User: The target is a DUF3221 domain-containing protein from Bacillaceae: MKRIITFSTIFCFSLILSSCNKEPLITEEYSIMQVYIEGQIVLETENKENIGEVIKKINTESRETTHEMSLPDPIGKIVFKNNKQNLTAYLYGSGNVTVDVYIVDTGFEF
The starting minibinder, 71 residues long, is: SAEERASLAFAQESVESVERDIRKGAKPRIVLLQIRFNLSILKDDPNPAIAEPVAELNRMKAEWEAKVAAQ

Co-folded model of the target and the binder:
């Protein structure tokens, strides 16, 4: 049997490139962030660096679509606000967060 | 770098924010939730300069875990 090295090299290169370009889920800038756990506000900040670090974590951590999932009730939420809109990311007991049709393994603890 | 300065500023503000909420009389469970959430953001940050504020947050975490357990 002869080895076909060139074909395998091209395939691996394509997979690497695809994994390097994750689309951000949260693209707007926000001026206020509120975190609610069991209906109670536990954090509120207007510090853009703090808000940016949370958004960065949501945008960069592993994610999957929720289309075929049966999710439990969320235990809380993160609400991002600016002059135009609010964005809500729901929090789960696992530390996972949902945004739109994605669930993100952020590792948040509380 | 600008990114490292921002992460240090976040870690320092996290300590100050917790202390501020304590002075305002936040319930022990709320204080503990805030500490845990801030630590979870910082746990993957490779910046060595955040070690001191992270250590302070961990000390506060242990203190407030004890307070919540005593309720």
Where is the site?

Model: It spans the target's strand residues V35, I37, Q40 to T45 and I78, a helical stretch from E49 to K57, loop residue E38 and the C-terminal G107 to F110. The starting binder, our first parent, has no reliably predicted placement. All structures and effects here come from computation, and none has been checked by experiment.

User: What does G25→R/Q34→L/F37→M do to the binder?

Model: This variant ranks lower than the parent. It adds a charge in a loop and changes two side chains on helix 2, but neither design docks convincingly, so contacts offer no explanation.

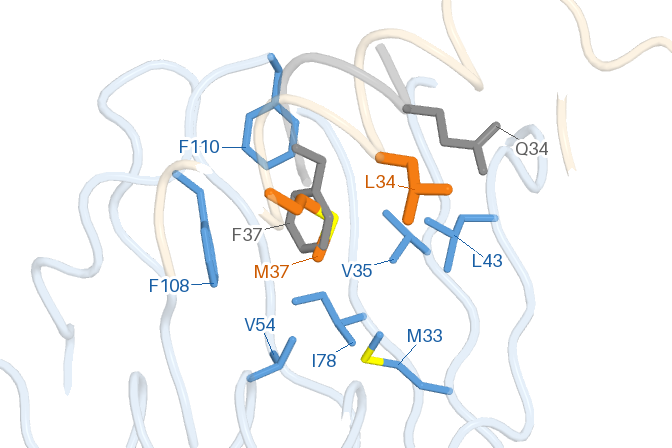
F37→M and Q34→L are shown near target V35, L43, F108 and F110, with old side chains gray, new ones orange and target residues blue. Dashes in these pictures mark polar contacts in a single prediction; some don't hold up in repeat predictions, and the text doesn't count them.

User: And E13→Q/S40→Q?

Model: It is inferior by the score. Helix 1 loses a charge and helix 2 gains a longer polar side chain, while the placement stays uncertain.

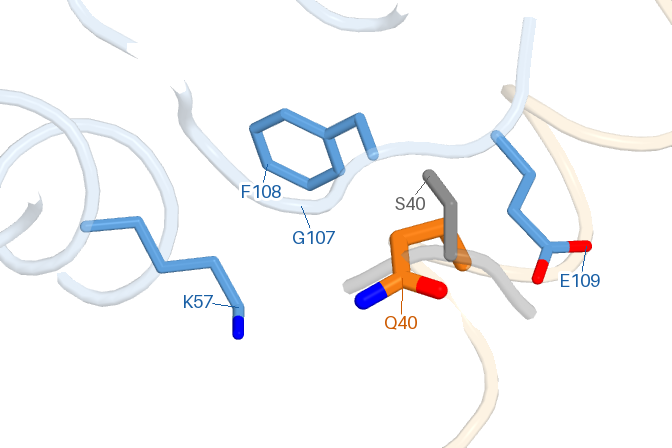
S40→Q is shown with target K57, F108 and E109.

User: What about E13→D/W64→Y?

Model: The ranking is essentially unchanged, and the parent stays. A pose does emerge: binder D13 hydrogen-bonds to target N47 but lies near the like-charged E49, which may offset the benefit. Binder Y64, on helix 3, makes no lasting contact.

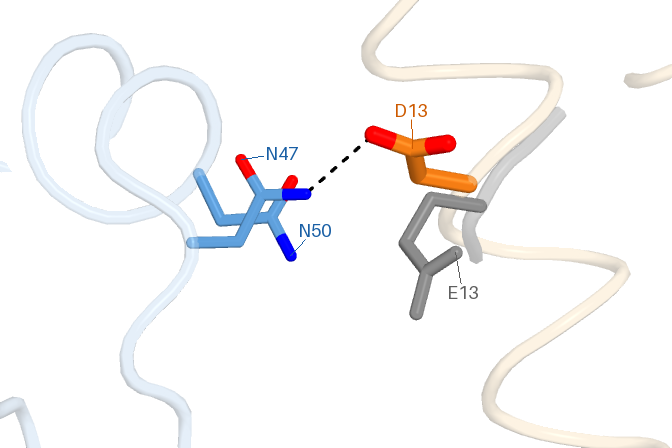
E13→D is shown with target N47 and N50.

User: How does F10→N/I41→T/K43→L fare?

Model: It ranks lower. A hydrophobic residue turns polar on each of the binder's first two helices and a loop lysine goes, but without a dependable pose the cause is unclear.

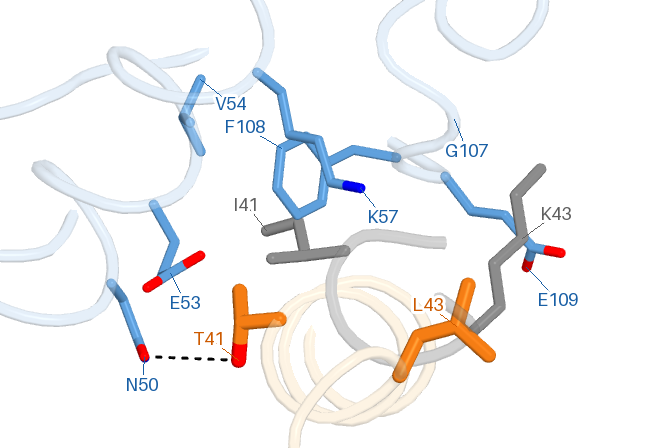
I41→T and K43→L are shown with target V54, K57, F108 and E109.

User: And R29→E/F37→L/D44→E?

Model: The set is predicted to be harmful. It reverses a charge and removes an aromatic ring on helix 2, and lengthens a loop acid. Again there is no trustworthy interface to interpret.

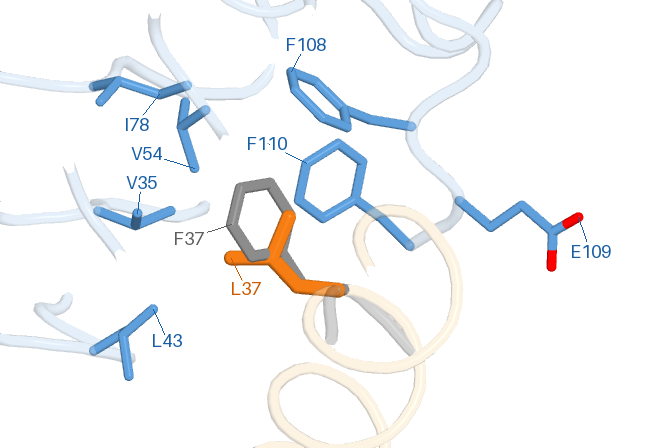
F37→L is shown with target V35, I78, F108 and F110.

User: What happens with K27→E/Q34→L?

Model: This variant ranks far higher and becomes the parent. The binder now has a defined pose, with L34 on helix 2 resting against target V42 and L43, while its loop residue E27 only grazes target Q40. Leucine plausibly suits that hydrophobic strand better than polar glutamine, though the two mutations share the credit. Q34→L did not rescue the first variant, where it had different companions.

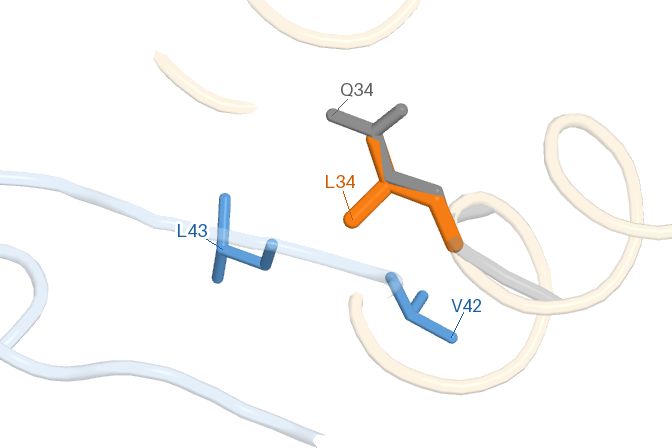
Q34→L is shown with target V42 and L43.

User: What about E13→L/L33→K/F37→M?

Model: It is far inferior by the score, and the defined pose disappears. In the parent, binder E13 touches target N47, and binder L33 lies against target I37, V42 and F110. Binder F37 nestles among target V35, F108 and F110, with a backbone-to-backbone hydrogen bond to E109. Any of the three changes could be responsible on this evidence.

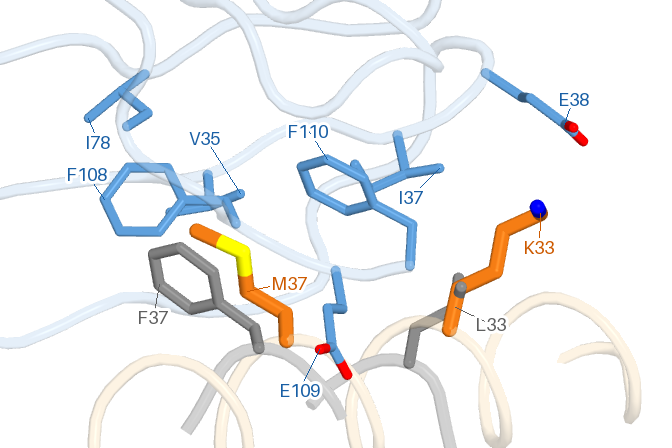
F37→M and L33→K are shown with target V35, I37, F108 and F110.

User: And A6→K/I41→K?

Model: These are predicted to destabilize the complex greatly, leaving no reliable pose. Binder A6 only brushes target E53 in the parent, whereas binder I41, on helix 2, packs against target F108. A charge at that hydrophobic contact is the likelier problem.

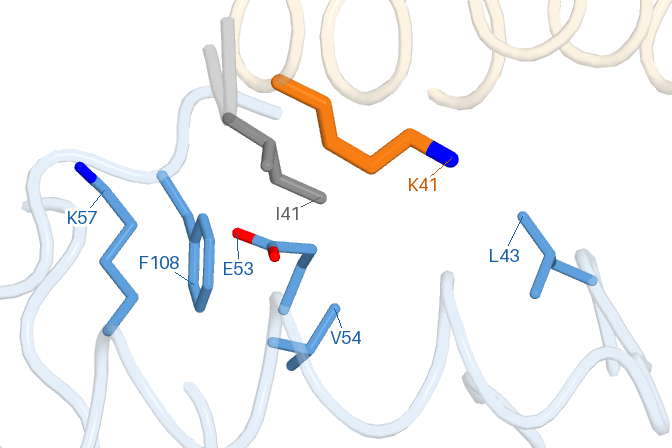
I41→K is shown with target V54, K57 and F108.

User: How about S7→T/I41→E?

Model: It ranks far lower, also without a settled pose. Binder S7 has only a glancing contact with target E53. With either charge at binder position 41 faring badly, the packing against target F108 probably needs a nonpolar side chain, although neither mutation appears alone.

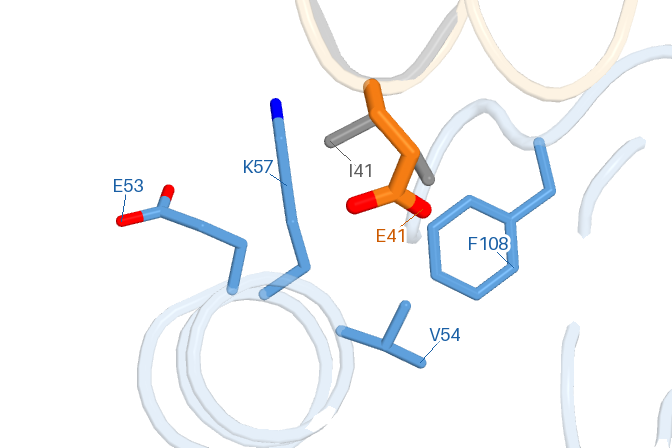
I41→E is shown on the parent's pose with target V54, K57 and F108.

User: What does E13→L/L33→K do?

Model: The pair is predicted to be very helpful, and the variant is the new parent. On helix 1, binder L13 trades glutamate's contact with target N47 for packing against L43, T45 and N50, plausibly extending the hydrophobic interface. Along the same helix, A6 now meets target E53, and F10 gains a backbone hydrogen bond to target N50 and packs against V54. Binder K33 gives up target V42 but keeps I37 and F110, as lysine's long hydrocarbon stem allows.

The two mutations cannot be separated, but the earlier variant containing both differs only by F37→M, which pins that large loss on the methionine.

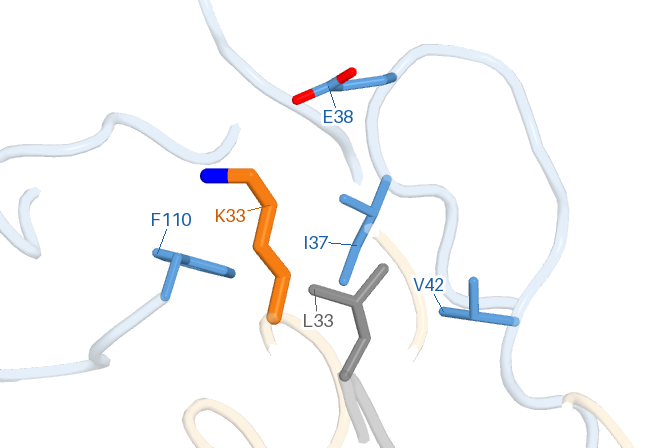
L33→K is shown with target I37, E38, V42 and F110.

User: And A26→L/F37→M?

Model: This ranks far lower. The binder shifts to a different pose, with M37 against target Y92, G93, N96 and I103 instead of V35, F108 and F110. Its loop residue 26, previously free, skims target E68. Flexible methionine seems unable to hold the site as the flat aromatic ring does.

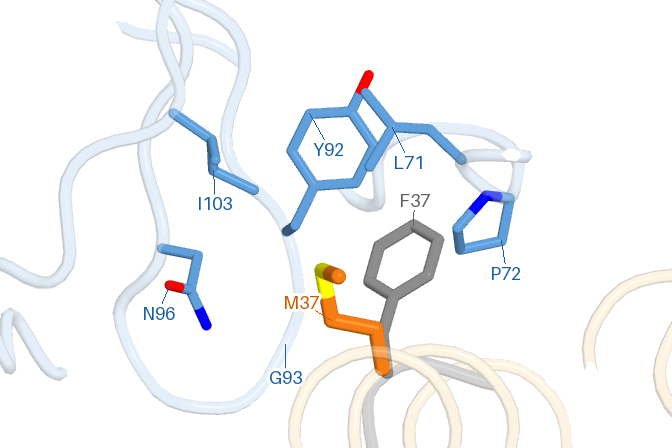
F37→M is shown with target Y92, G93, N96 and I103, the parent binder laid onto the new pose.

User: What about F37→M/W64→F?

Model: It is much inferior by the score and cannot be placed with confidence. Binder W64 has no steady contact in the parent, so the lost aromatic packing at position 37 is the likely cause.

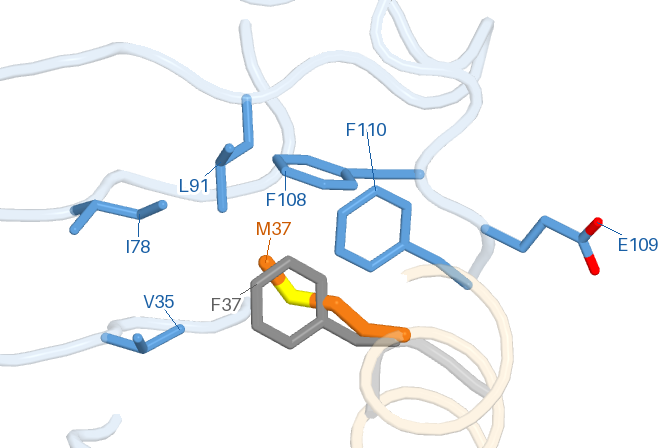
F37→M is shown on the parent's pose with target V35, F108 and F110.

User: And F37→M/A51→K?

Model: The pair is predicted to be very harmful, and the pose is again lost. Binder A51, on helix 3, makes no persistent contact, which once more points to F37.

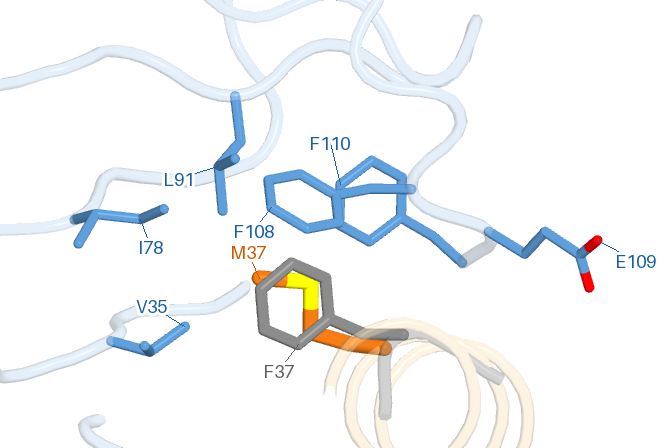
F37→M is shown with target V35, I78, F108 and F110.

User: How does A26→L/I35→T/N38→L do?

Model: It is superior by the score and becomes the parent. On helix 2, binder N38 hardly reaches target L43, whereas L38 packs against it, a sensible hydrophobic match. Binder L26 now lightly touches target Q40, I41 and V42, and binder position 35 still makes no steady contact. Binder K33 also gains packing and a salt bridge with target E38. The added contacts probably explain the gain, but no single mutation is isolated.

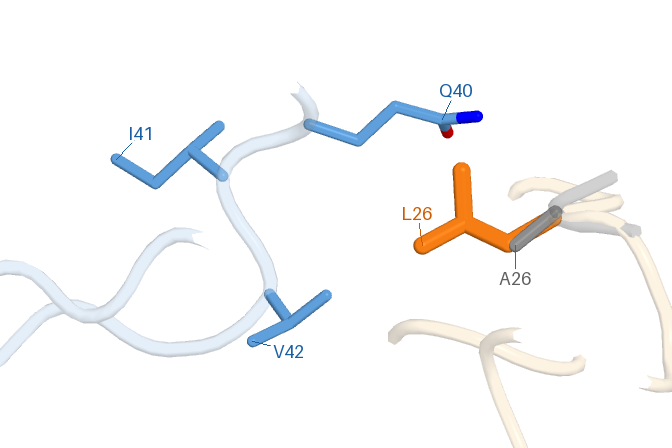
A26→L is shown with target Q40, I41 and V42.

User: What about L13→P/F37→L?

Model: It ranks lower, so the parent stays. Proline tends to disrupt helices, and binder P13 loses target L43 and T45, only brushing N50. Binder L37 keeps target F108, F110 and the backbone bond to E109, but no longer reaches V35. Binder K33 and L38 also lose their packing on target E38 and L43, respectively. Both mutations may contribute.

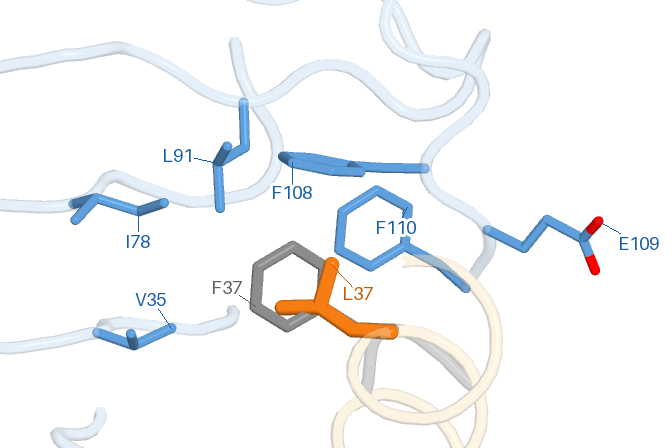
F37→L is shown with target V35, F108, E109 and F110.

User: And S7→N/D21→E/R36→E?

Model: Together they are predicted to destabilize the complex. Binder positions 7 and 21 keep their contacts with target E53 and V42, and binder L34 gains target I37. On helix 2, however, E36 still touches target F110 but loses arginine's hydrogen bond to its backbone. Glutamate cannot donate that bond and may be repelled by the target's acidic C-terminus, making it the main suspect.

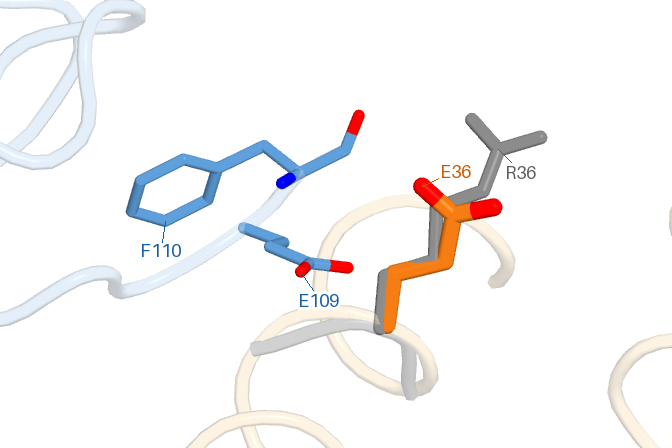
R36→E is shown with target E109 and F110.

User: What does K33→A/R36→D/S40→V do?

Model: This variant ranks far lower and is not kept. Binder A33 retains only target I37, losing F110 and the E38 salt bridge. Binder D36 leaves target F110 for F108. Binder V40 lacks the hydroxyl of S40 and loses its hydrogen bond to the target's E109 backbone, instead touching T106 and F108 and making a backbone bond to K57.

Helix 2 appears to slide: binder F37 loses target E109 and F110 and meets I78, while binder I41 moves from target F108 to V54 and K57. These replacements apparently do not compensate.

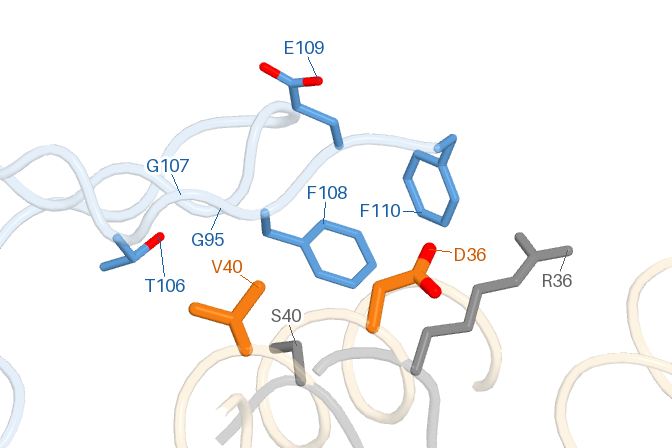
S40→V and R36→D are shown with target T106, F108, E109 and F110.

User: Which design is best overall?

Model: It carries E13→L/A26→L/K27→E/L33→K/Q34→L/I35→T/N38→L, ranks far above the start and has a confidently predicted interface. Its sequence is: SAEERASLAFAQLSVESVERDIRKGLEPRIVLKLTRFLLSILKDDPNPAIAEPVAELNRMKAEWEAKVAAQ

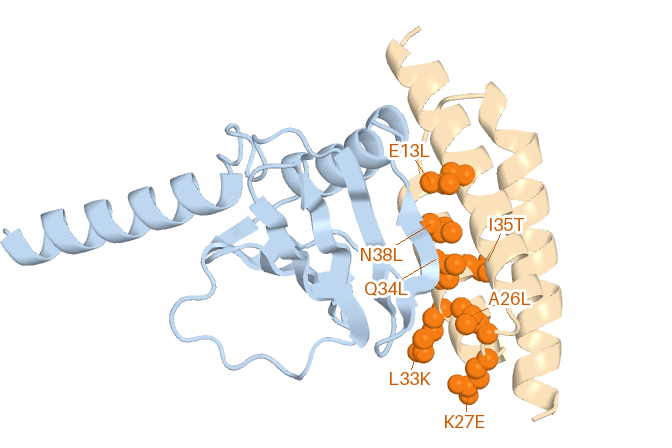
The final complex is shown with the target pale blue, the binder pale orange and side chains that differ from the start as orange spheres.

User: What does this target want from a binder?

Model: The predictions favor a hydrophobic core across helices 1 and 2. The clearest preference is phenylalanine at binder position 37, against target V35, F108 and F110. With evidence from combined mutations, they also favor isoleucine at binder 41 against target F108, and leucines at binder 13, 34 and 38 along the target's V42 to T45 strand. Binder F10 covers the target helix at N50 to V54.

Around that core, the modelled interface uses complementary polar groups. Binder R29 and K33 pair with target E38, binder K43 pairs with target E109, and binder R36 and S40 hydrogen-bond to the target's C-terminal backbone. Binder D45 remains near the like-charged target E53.

Above all, the predictions argue against methionine at binder position 37. Less conclusively, they disfavor leucine there, a charge at 41, an acid at 36, proline at 13, and removing the polar groups at 33 and 40.